Side-chain replacements in an antibody Fv against a TolC family protein

The target is a TolC family protein from Gammaproteobacteria: ESSHRSVVQTVRSSFNNVNASISSINAYKQAVISAQSSLDEMEAGYQVGTRTIVDVLDATTTLYNAKRQLSDARYTYLINQLNIKSALGTLNQNDL

The starting antibody Fv: VH: QVQLQESGPGLVKPSQTLSLTCSFSGFSFNNKFERLGWIRQPSGKGLEWLAYISPRGLTFYNPSLKSRLTISKDTSKNQVSLKITSVTAADTAVYFCARAYHPYADYWGQGTLVTVSS VL: DIQMTQSTSSLSASVGDRVTITCRASQRIDNILAWYQQKPGKAVKLLIYYASNLQSGVPSRFSGSGSGTDYTLTISSLQQEDFATYFCQQSYYLPLTFGQGTKLEIK

Modelled complex:
Amino acid sequence: ESSHRSVVQTVRSSFNNVNASISSINAYKQAVISAQSSLDEMEAGYQVGTRTIVDVLDATTTLYNAKRQLSDARYTYLINQLNIKSALGTLNQNDL
Amino acid sequence: QVQLQESGPGLVKPSQTLSLTCSFSGFSFNNKFERLGWIRQPSGKGLEWLAYISPRGLTFYNPSLKSRLTISKDTSKNQVSLKITSVTAADTAVYFCARAYHPYADYWGQGTLVTVSS
Amino acid sequence: DIQMTQSTSSLSASVGDRVTITCRASQRIDNILAWYQQKPGKAVKLLIYYASNLQSGVPSRFSGSGSGTDYTLTISSLQQEDFATYFCQQSYYLPLTFGQGTKLEIK
């Protein structure tokens, strides 16, 4: 009874964590797109002499930070999916 | 280890097109911070940057020479090439292939002499 | 275009000497400056990047300093293998430009 309710609460919490991680992935995908566009603008400016290499390097750093954040968010999503599988396995055992 | 080897014609007649090839090894040329390109040195004179190309094909040219320069790459052959059209005696120089990481050329070839003479 | 000026074309020094080579940019370049070593028949070698950072594999007797428009390369104790021509180069704005070089001759 108490163990069964605790497993059900764990399953619900795991689904909420998956939904939150999906939102994070979408936000970081947008951040990567924006950072890439900024880098393209800075590279074009450097190529024609209106921007410095510092402008290019700053935009490059922003892009890499956004890519790292997206990678971290995808890793969190995978962990949250595994937590759902673990919680569902426990729930199926208790329903025997 | 990084290696760069220039190949060129040695002698070119005025008004002809100079073609240079750089064969590279020891890196894949897929990092967006990498550039490959060409720097030249006329005898007894300083270094002059000509062109860089990025792994994705973005080209950077010295504007004083841009109308005569074409840089290209063939990643499947690990090669970067430079063409200079309408050459004159002023184009006689040692031509170096270089790899840059960020803005600094961290590896250079040994150079190949090209003489423009009738 | 940013002009790079090495006012000294040639220096003579003895093994063990402290040697300083200077480079001036025609405008501020925010330390986006490299030093190169050129010896006859050998590949050009990067020594210093970002004005003061020592490239991997370069002996610690080499150092770089400066800011704004004025930069220096220092060899703290000159060795036999250090006679060469030294070039500075800026990458702040295109086109990339080099100083005309300073030839270091050992007495």

Every structure and binding outcome here comes from a prediction model, and none has been measured.

We begin with VL Tyr93Glu, numbering each chain sequentially as shown. This tyrosine sits in CDR-L3 and rests against a target loop at Gly49, Arg51 and Thr52. Honestly, the mutant looks like a step backward in predicted binding. The model cannot place it on the target with confidence, so we have no new contacts to read. You might expect glutamate to pair with Arg51, but the charge apparently cannot make up for the lost ring.

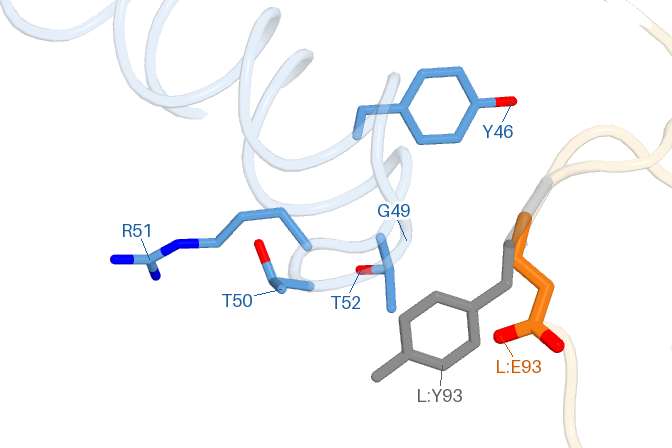
VL Tyr93Glu near target Gly49, Arg51 and Thr52, with the old side chain in gray, the new one in orange and target residues in blue. Dashes in these pictures mark polar contacts in a single prediction; the text follows the consensus of the predictions, so the two can differ.

The next round, again from the starting design, is VL Tyr93Asp, which offers that same target loop a shorter acid. We enter this one as a predicted regression from the running best. Again no reliable pose emerges. Aspartate probably covers too little of the loop, and a carboxylate is costly to pull out of water.

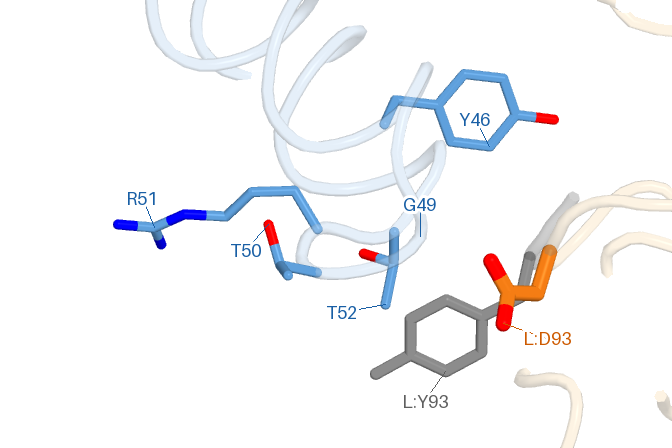
VL Tyr93Asp, laid onto the earlier design's pose, beside target Gly49, Arg51 and Thr52.

Move one residue along to VL Leu94Asp. The leucine lies against Tyr46 and Gln47 on a target helix. Should this replacement be adopted, the target is expected to be held more weakly. The binding geometry becomes uncertain, but a plausible reading is that the target's tyrosine ring prefers a hydrocarbon neighbour to a charged one.

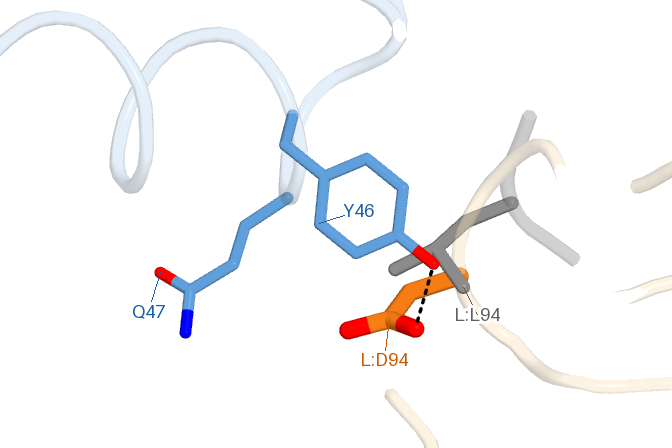
VL Leu94Asp with target Tyr46 and Gln47.

Now consider VL Tyr93Ser, which trades the ring on target Gly49, Arg51 and Thr52 for a small, neutral side chain. Against the target, this variant performs worse than the running best in the prediction, and it has no dependable pose. Since serine carries no charge, the shared problem at this position seems to be the loss of tyrosine's broad surface.

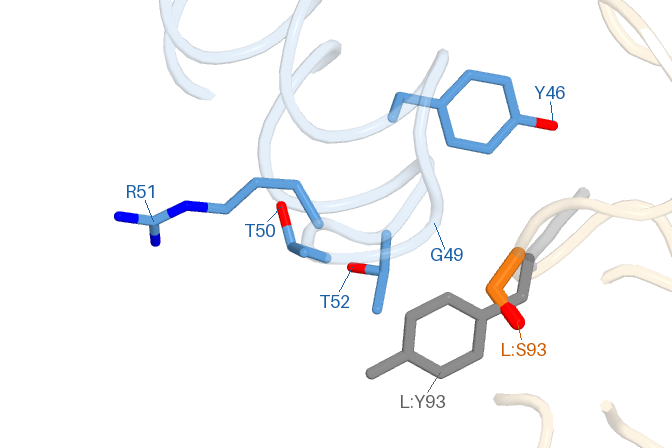
VL Tyr93Ser beside target Tyr46 and the loop from Gly49 to Thr52.

Here is a pair, VH Phe33Ile/VL Ile32Glu. The phenylalanine in CDR-H1 touches target Thr60, and the isoleucine in CDR-L1 meets target Ile53 and Val54. For this variant, predicted affinity falls relative to the running best. The model settles on no clear arrangement. An acid facing two hydrophobic residues is a natural suspect, but we cannot separate its effect from that of removing the VH ring.

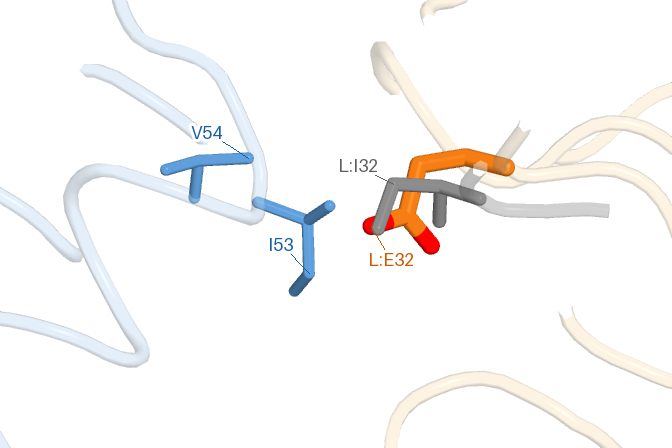
VL Ile32Glu with target Ile53 and Val54.

VH Phe60Pro/VL Leu94Lys changes two residues, in CDR-H2 and CDR-L3, that both lean on target Tyr46 and Gln47. With these replacements, the modelled antibody appears to bind less tightly. Its position on the target is unresolved. Proline removes an aromatic ring and constrains the backbone, while lysine brings charge to a hydrophobic contact, so either or both could be responsible.

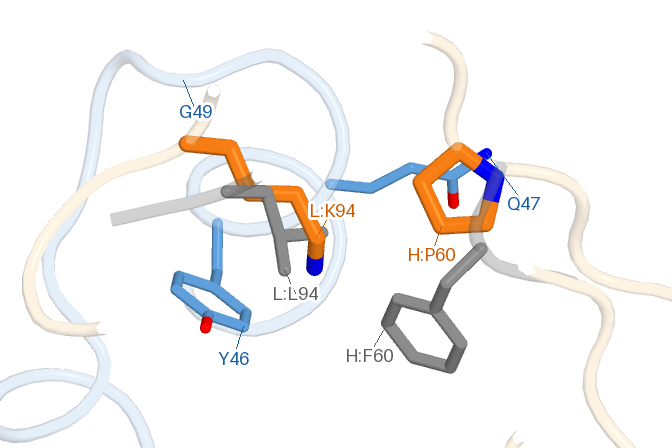
VH Phe60Pro/VL Leu94Lys around target Tyr46, Gln47 and Gly49.

Next comes VL Tyr92Asp. This CDR-L3 tyrosine covers target Thr52 and Val54, while its backbone forms a hydrogen bond with the backbone of target Ile53. Frankly, the prediction makes this mutant look like a step backward. There is no trustworthy pose to inspect. Aspartate could in principle make the same backbone bond, so I suspect the loss of side-chain packing. The starting design remains the running best.

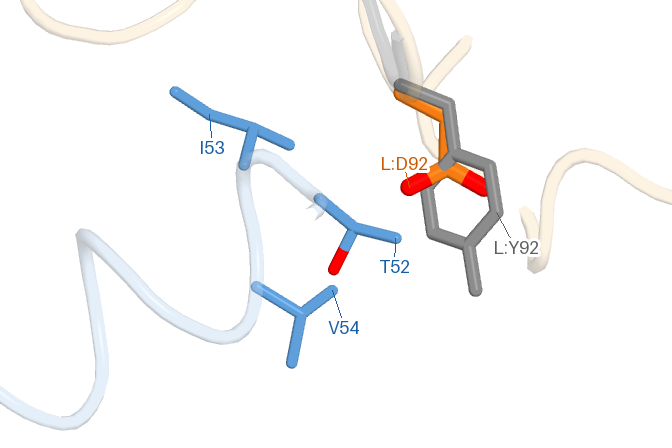
VL Tyr92Asp with target Thr52, Ile53 and Val54.

Over in CDR-H2 we have VH Leu58Thr, where the leucine rests against target Glu43. This goes down as a predicted improvement on the running best, and we carry it forward. Threonine keeps the contact and adds a hydrogen bond to Glu43. Around it, VH Arg56 gains salt bridges to target Asp40 and Glu43, and VH Phe33 reaches target Leu57. Target Gln47, meanwhile, loses its hydrogen bond to the VH Thr59 backbone and its contact with VH Phe60. A small hydrogen-bond donor probably suits this acidic patch better than leucine does, and it may give the arginine room to approach.

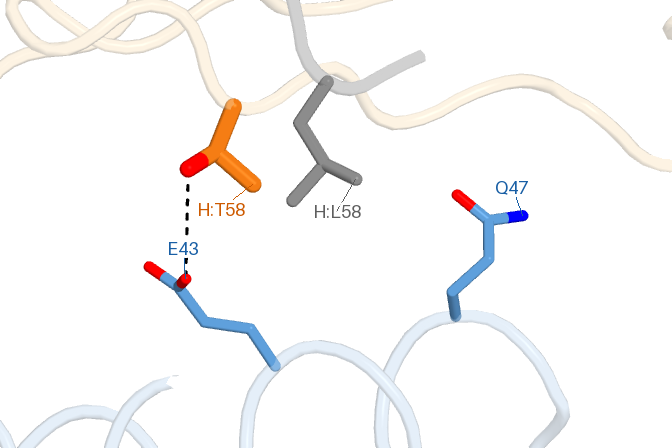
VH Leu58Thr with target Glu43 and Gln47.

On that background comes VH His102Arg, in CDR-H3, where the histidine has no consistent contact with the target. Should it be adopted, the target is predicted to be held more tightly, so it joins the running best. Yet the arginine only grazes target Leu57, and the contacts do not explain the gain.

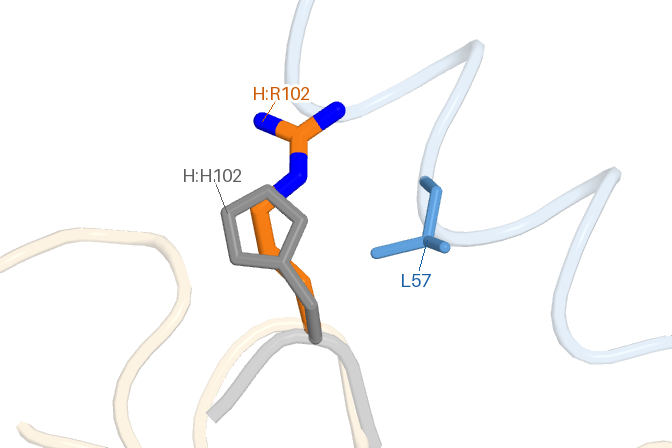
VH His102Arg near target Leu57.

VL Tyr92Gly removes the side chain lying over target Thr52 and Val54, at the residue whose backbone bonds to target Ile53. In the model, this variant performs worse against the target than the running best. The backbone hydrogen bond survives, but the packing is gone, and neighbouring VL Tyr93 lets go of target Gly49 and Arg51. Together with the aspartate result, this suggests that the ring contributes a contact of its own and may also steady CDR-L3.

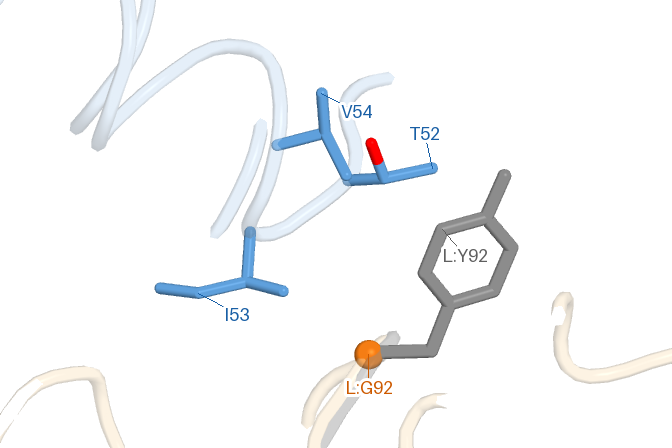
VL Tyr92Gly with target Thr52, Ile53 and Val54.

The next round is VH Tyr61Phe, in CDR-H2. In the running best, this tyrosine makes a backbone hydrogen bond to target Gln47. For this variant, computed affinity stays about level. Phenylalanine makes the same bond, which is presumably why the missing hydroxyl matters so little. The running best keeps its tyrosine.

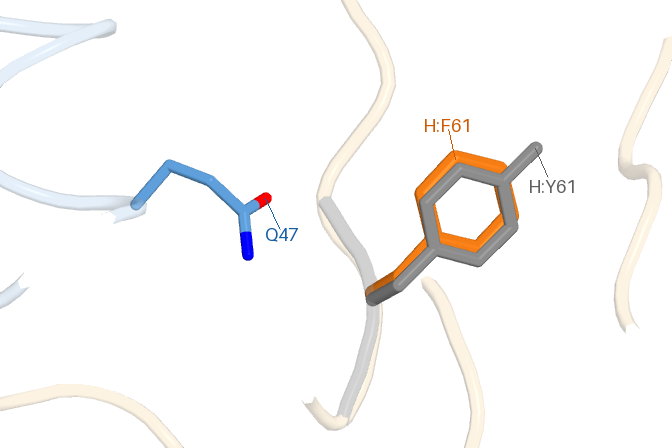
VH Tyr61Phe beside target Gln47.

Now take VH Arg35Ile/VL Tyr93Gln. The arginine, in CDR-H1, forms a salt bridge with target Glu43, and the tyrosine is our familiar contact with target Gly49, Arg51 and Thr52. With this pair, the antibody is predicted to bind far less tightly, and the model finds no convincing way to seat it. Losing a charge pair and an aromatic contact together could explain so large a drop, although we cannot say how much belongs to each.

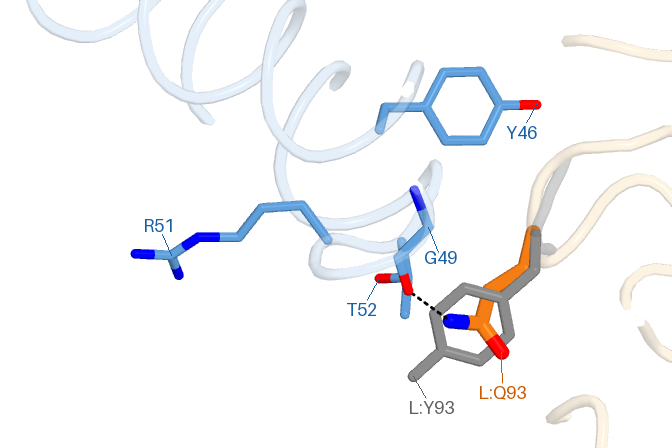
VL Tyr93Gln with target Tyr46, Gly49, Arg51 and Thr52.

VH Thr58Tyr/VH Pro103Tyr introduces two large rings. The threonine touches target Glu43 and hydrogen-bonds to it, and the CDR-H3 proline sits against target Ile53. Honestly, this mutant looks like a setback for predicted binding. VH Tyr58 still touches Glu43 but lacks the hydrogen bond, while VH Tyr103 contacts both Ile53 and target Tyr46. The added contact may be outweighed by the lost bond, or by giving up proline's restraint on the loop. Neither replacement is kept.

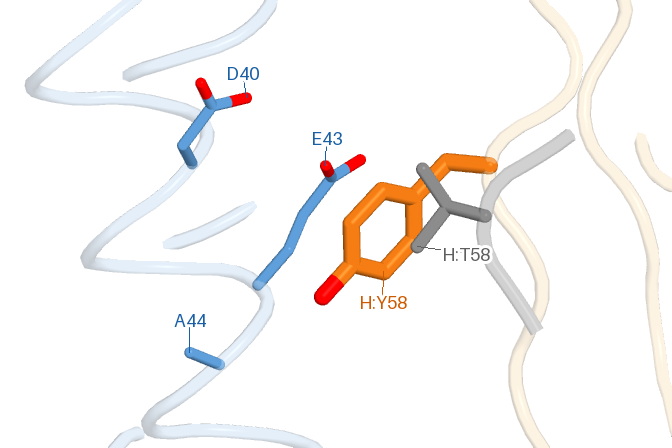
VH Thr58Tyr with target Asp40, Glu43 and Ala44.

We turn to VH Phe60Leu, whose ring in the running best lies against target Glu43 and Tyr46. The entry here is essentially no predicted change. Leucine contacts target Tyr46 and Gln47, and VH Thr58 loses its hydrogen bond to Glu43. The shifts may offset one another, which suggests that this position need not be aromatic and that the threonine's bond is not decisive by itself. Phenylalanine stays.

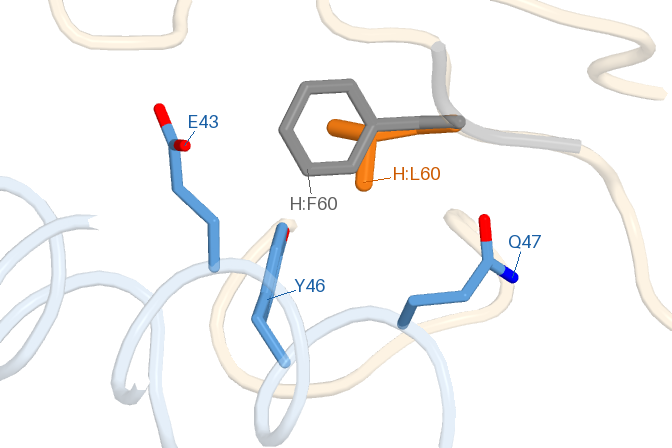
VH Phe60Leu with target Glu43, Tyr46 and Gln47.

Then we have VH Lys32Asp/VL Leu96Ile. The CDR-H1 lysine lies along target Thr60 and Tyr64, and the CDR-L3 leucine only brushes target Tyr46. Adopt this pair, and the target is expected to be held more tightly, so both are carried forward. The aspartate exchanges the lysine's contacts for a salt bridge with target Lys67, while the isoleucine remains at the fringe of Tyr46. Elsewhere, VH Phe33 picks up target Thr61, VH Arg56 picks up target Gln36, and the backbone bond to target Gln47 passes from VH Tyr61 to VH Thr59. VL Tyr93 loses target Gly49, and VL Leu94 loses Gln47. Reversing the charge near Lys67 is an appealing explanation, but neither replacement is tested alone.

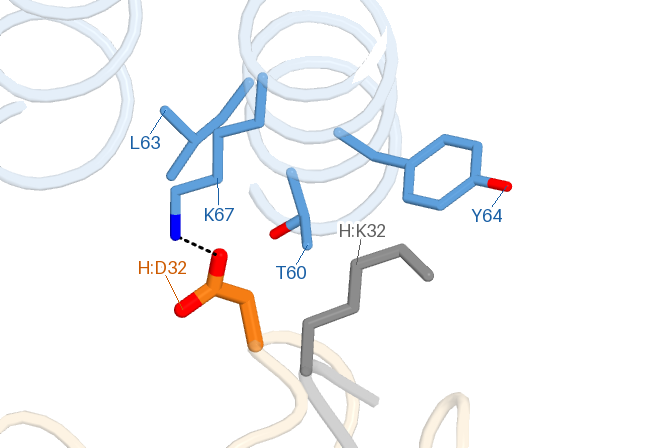
VH Lys32Asp with target Thr60, Leu63, Tyr64 and Lys67.

That makes the overall best design VH Lys32Asp/VH Leu58Thr/VH His102Arg/VL Leu96Ile. It is predicted to bind far better than the starting design, with moderate confidence in the modelled interface.

Here is its sequence: VH: QVQLQESGPGLVKPSQTLSLTCSFSGFSFNNDFERLGWIRQPSGKGLEWLAYISPRGTTFYNPSLKSRLTISKDTSKNQVSLKITSVTAADTAVYFCARAYRPYADYWGQGTLVTVSS VL: DIQMTQSTSSLSASVGDRVTITCRASQRIDNILAWYQQKPGKAVKLLIYYASNLQSGVPSRFSGSGSGTDYTLTISSLQQEDFATYFCQQSYYLPITFGQGTKLEIK

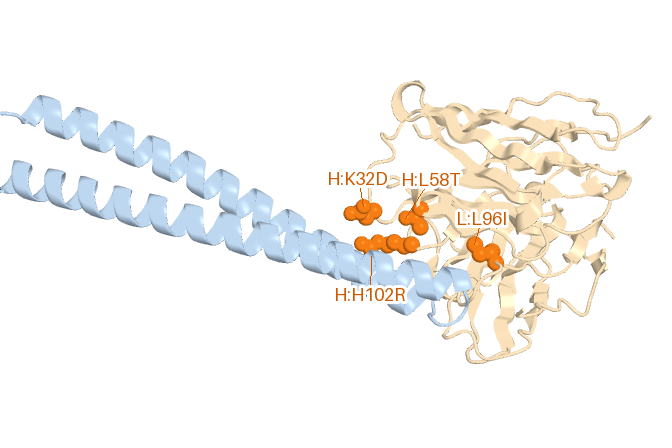
The whole final complex, with the target in pale blue, the antibody in pale orange and the side chains that differ from the start as orange spheres.

So what does this target want from a binder? Around its Tyr46 and the stretch from Arg51 to Val54, the predictions favor aromatic and hydrophobic side chains: tyrosines at VL 92 and 93, leucine at VL 94, and phenylalanine or leucine at VH 60. VL Ile32 and VH Pro103 complete that surface, though they are changed only in pairs. Backbone hydrogen bonds tie VL Ser91, VL Tyr92 and VH Thr59 to target Tyr46, Ile53 and Gln47, respectively.

At the target's acidic Asp40 and Glu43, the predictions favor a small hydrogen-bond donor at VH 58, flanked by VH Arg35 and Arg56. Along the target helix from Leu57 to Lys67, the favored design packs with VH Phe33 and Arg102 and offers the lysine an acid at VH 32. The choices the predictions most clearly discourage are small or acidic residues in place of the CDR-L3 tyrosines, and an acid at VL 94. On the less certain evidence of paired replacements, they also argue against charge facing target Ile53 and Val54, proline at VH 60, large rings at VH 58 and 103, and giving up the salt bridge made by VH Arg35.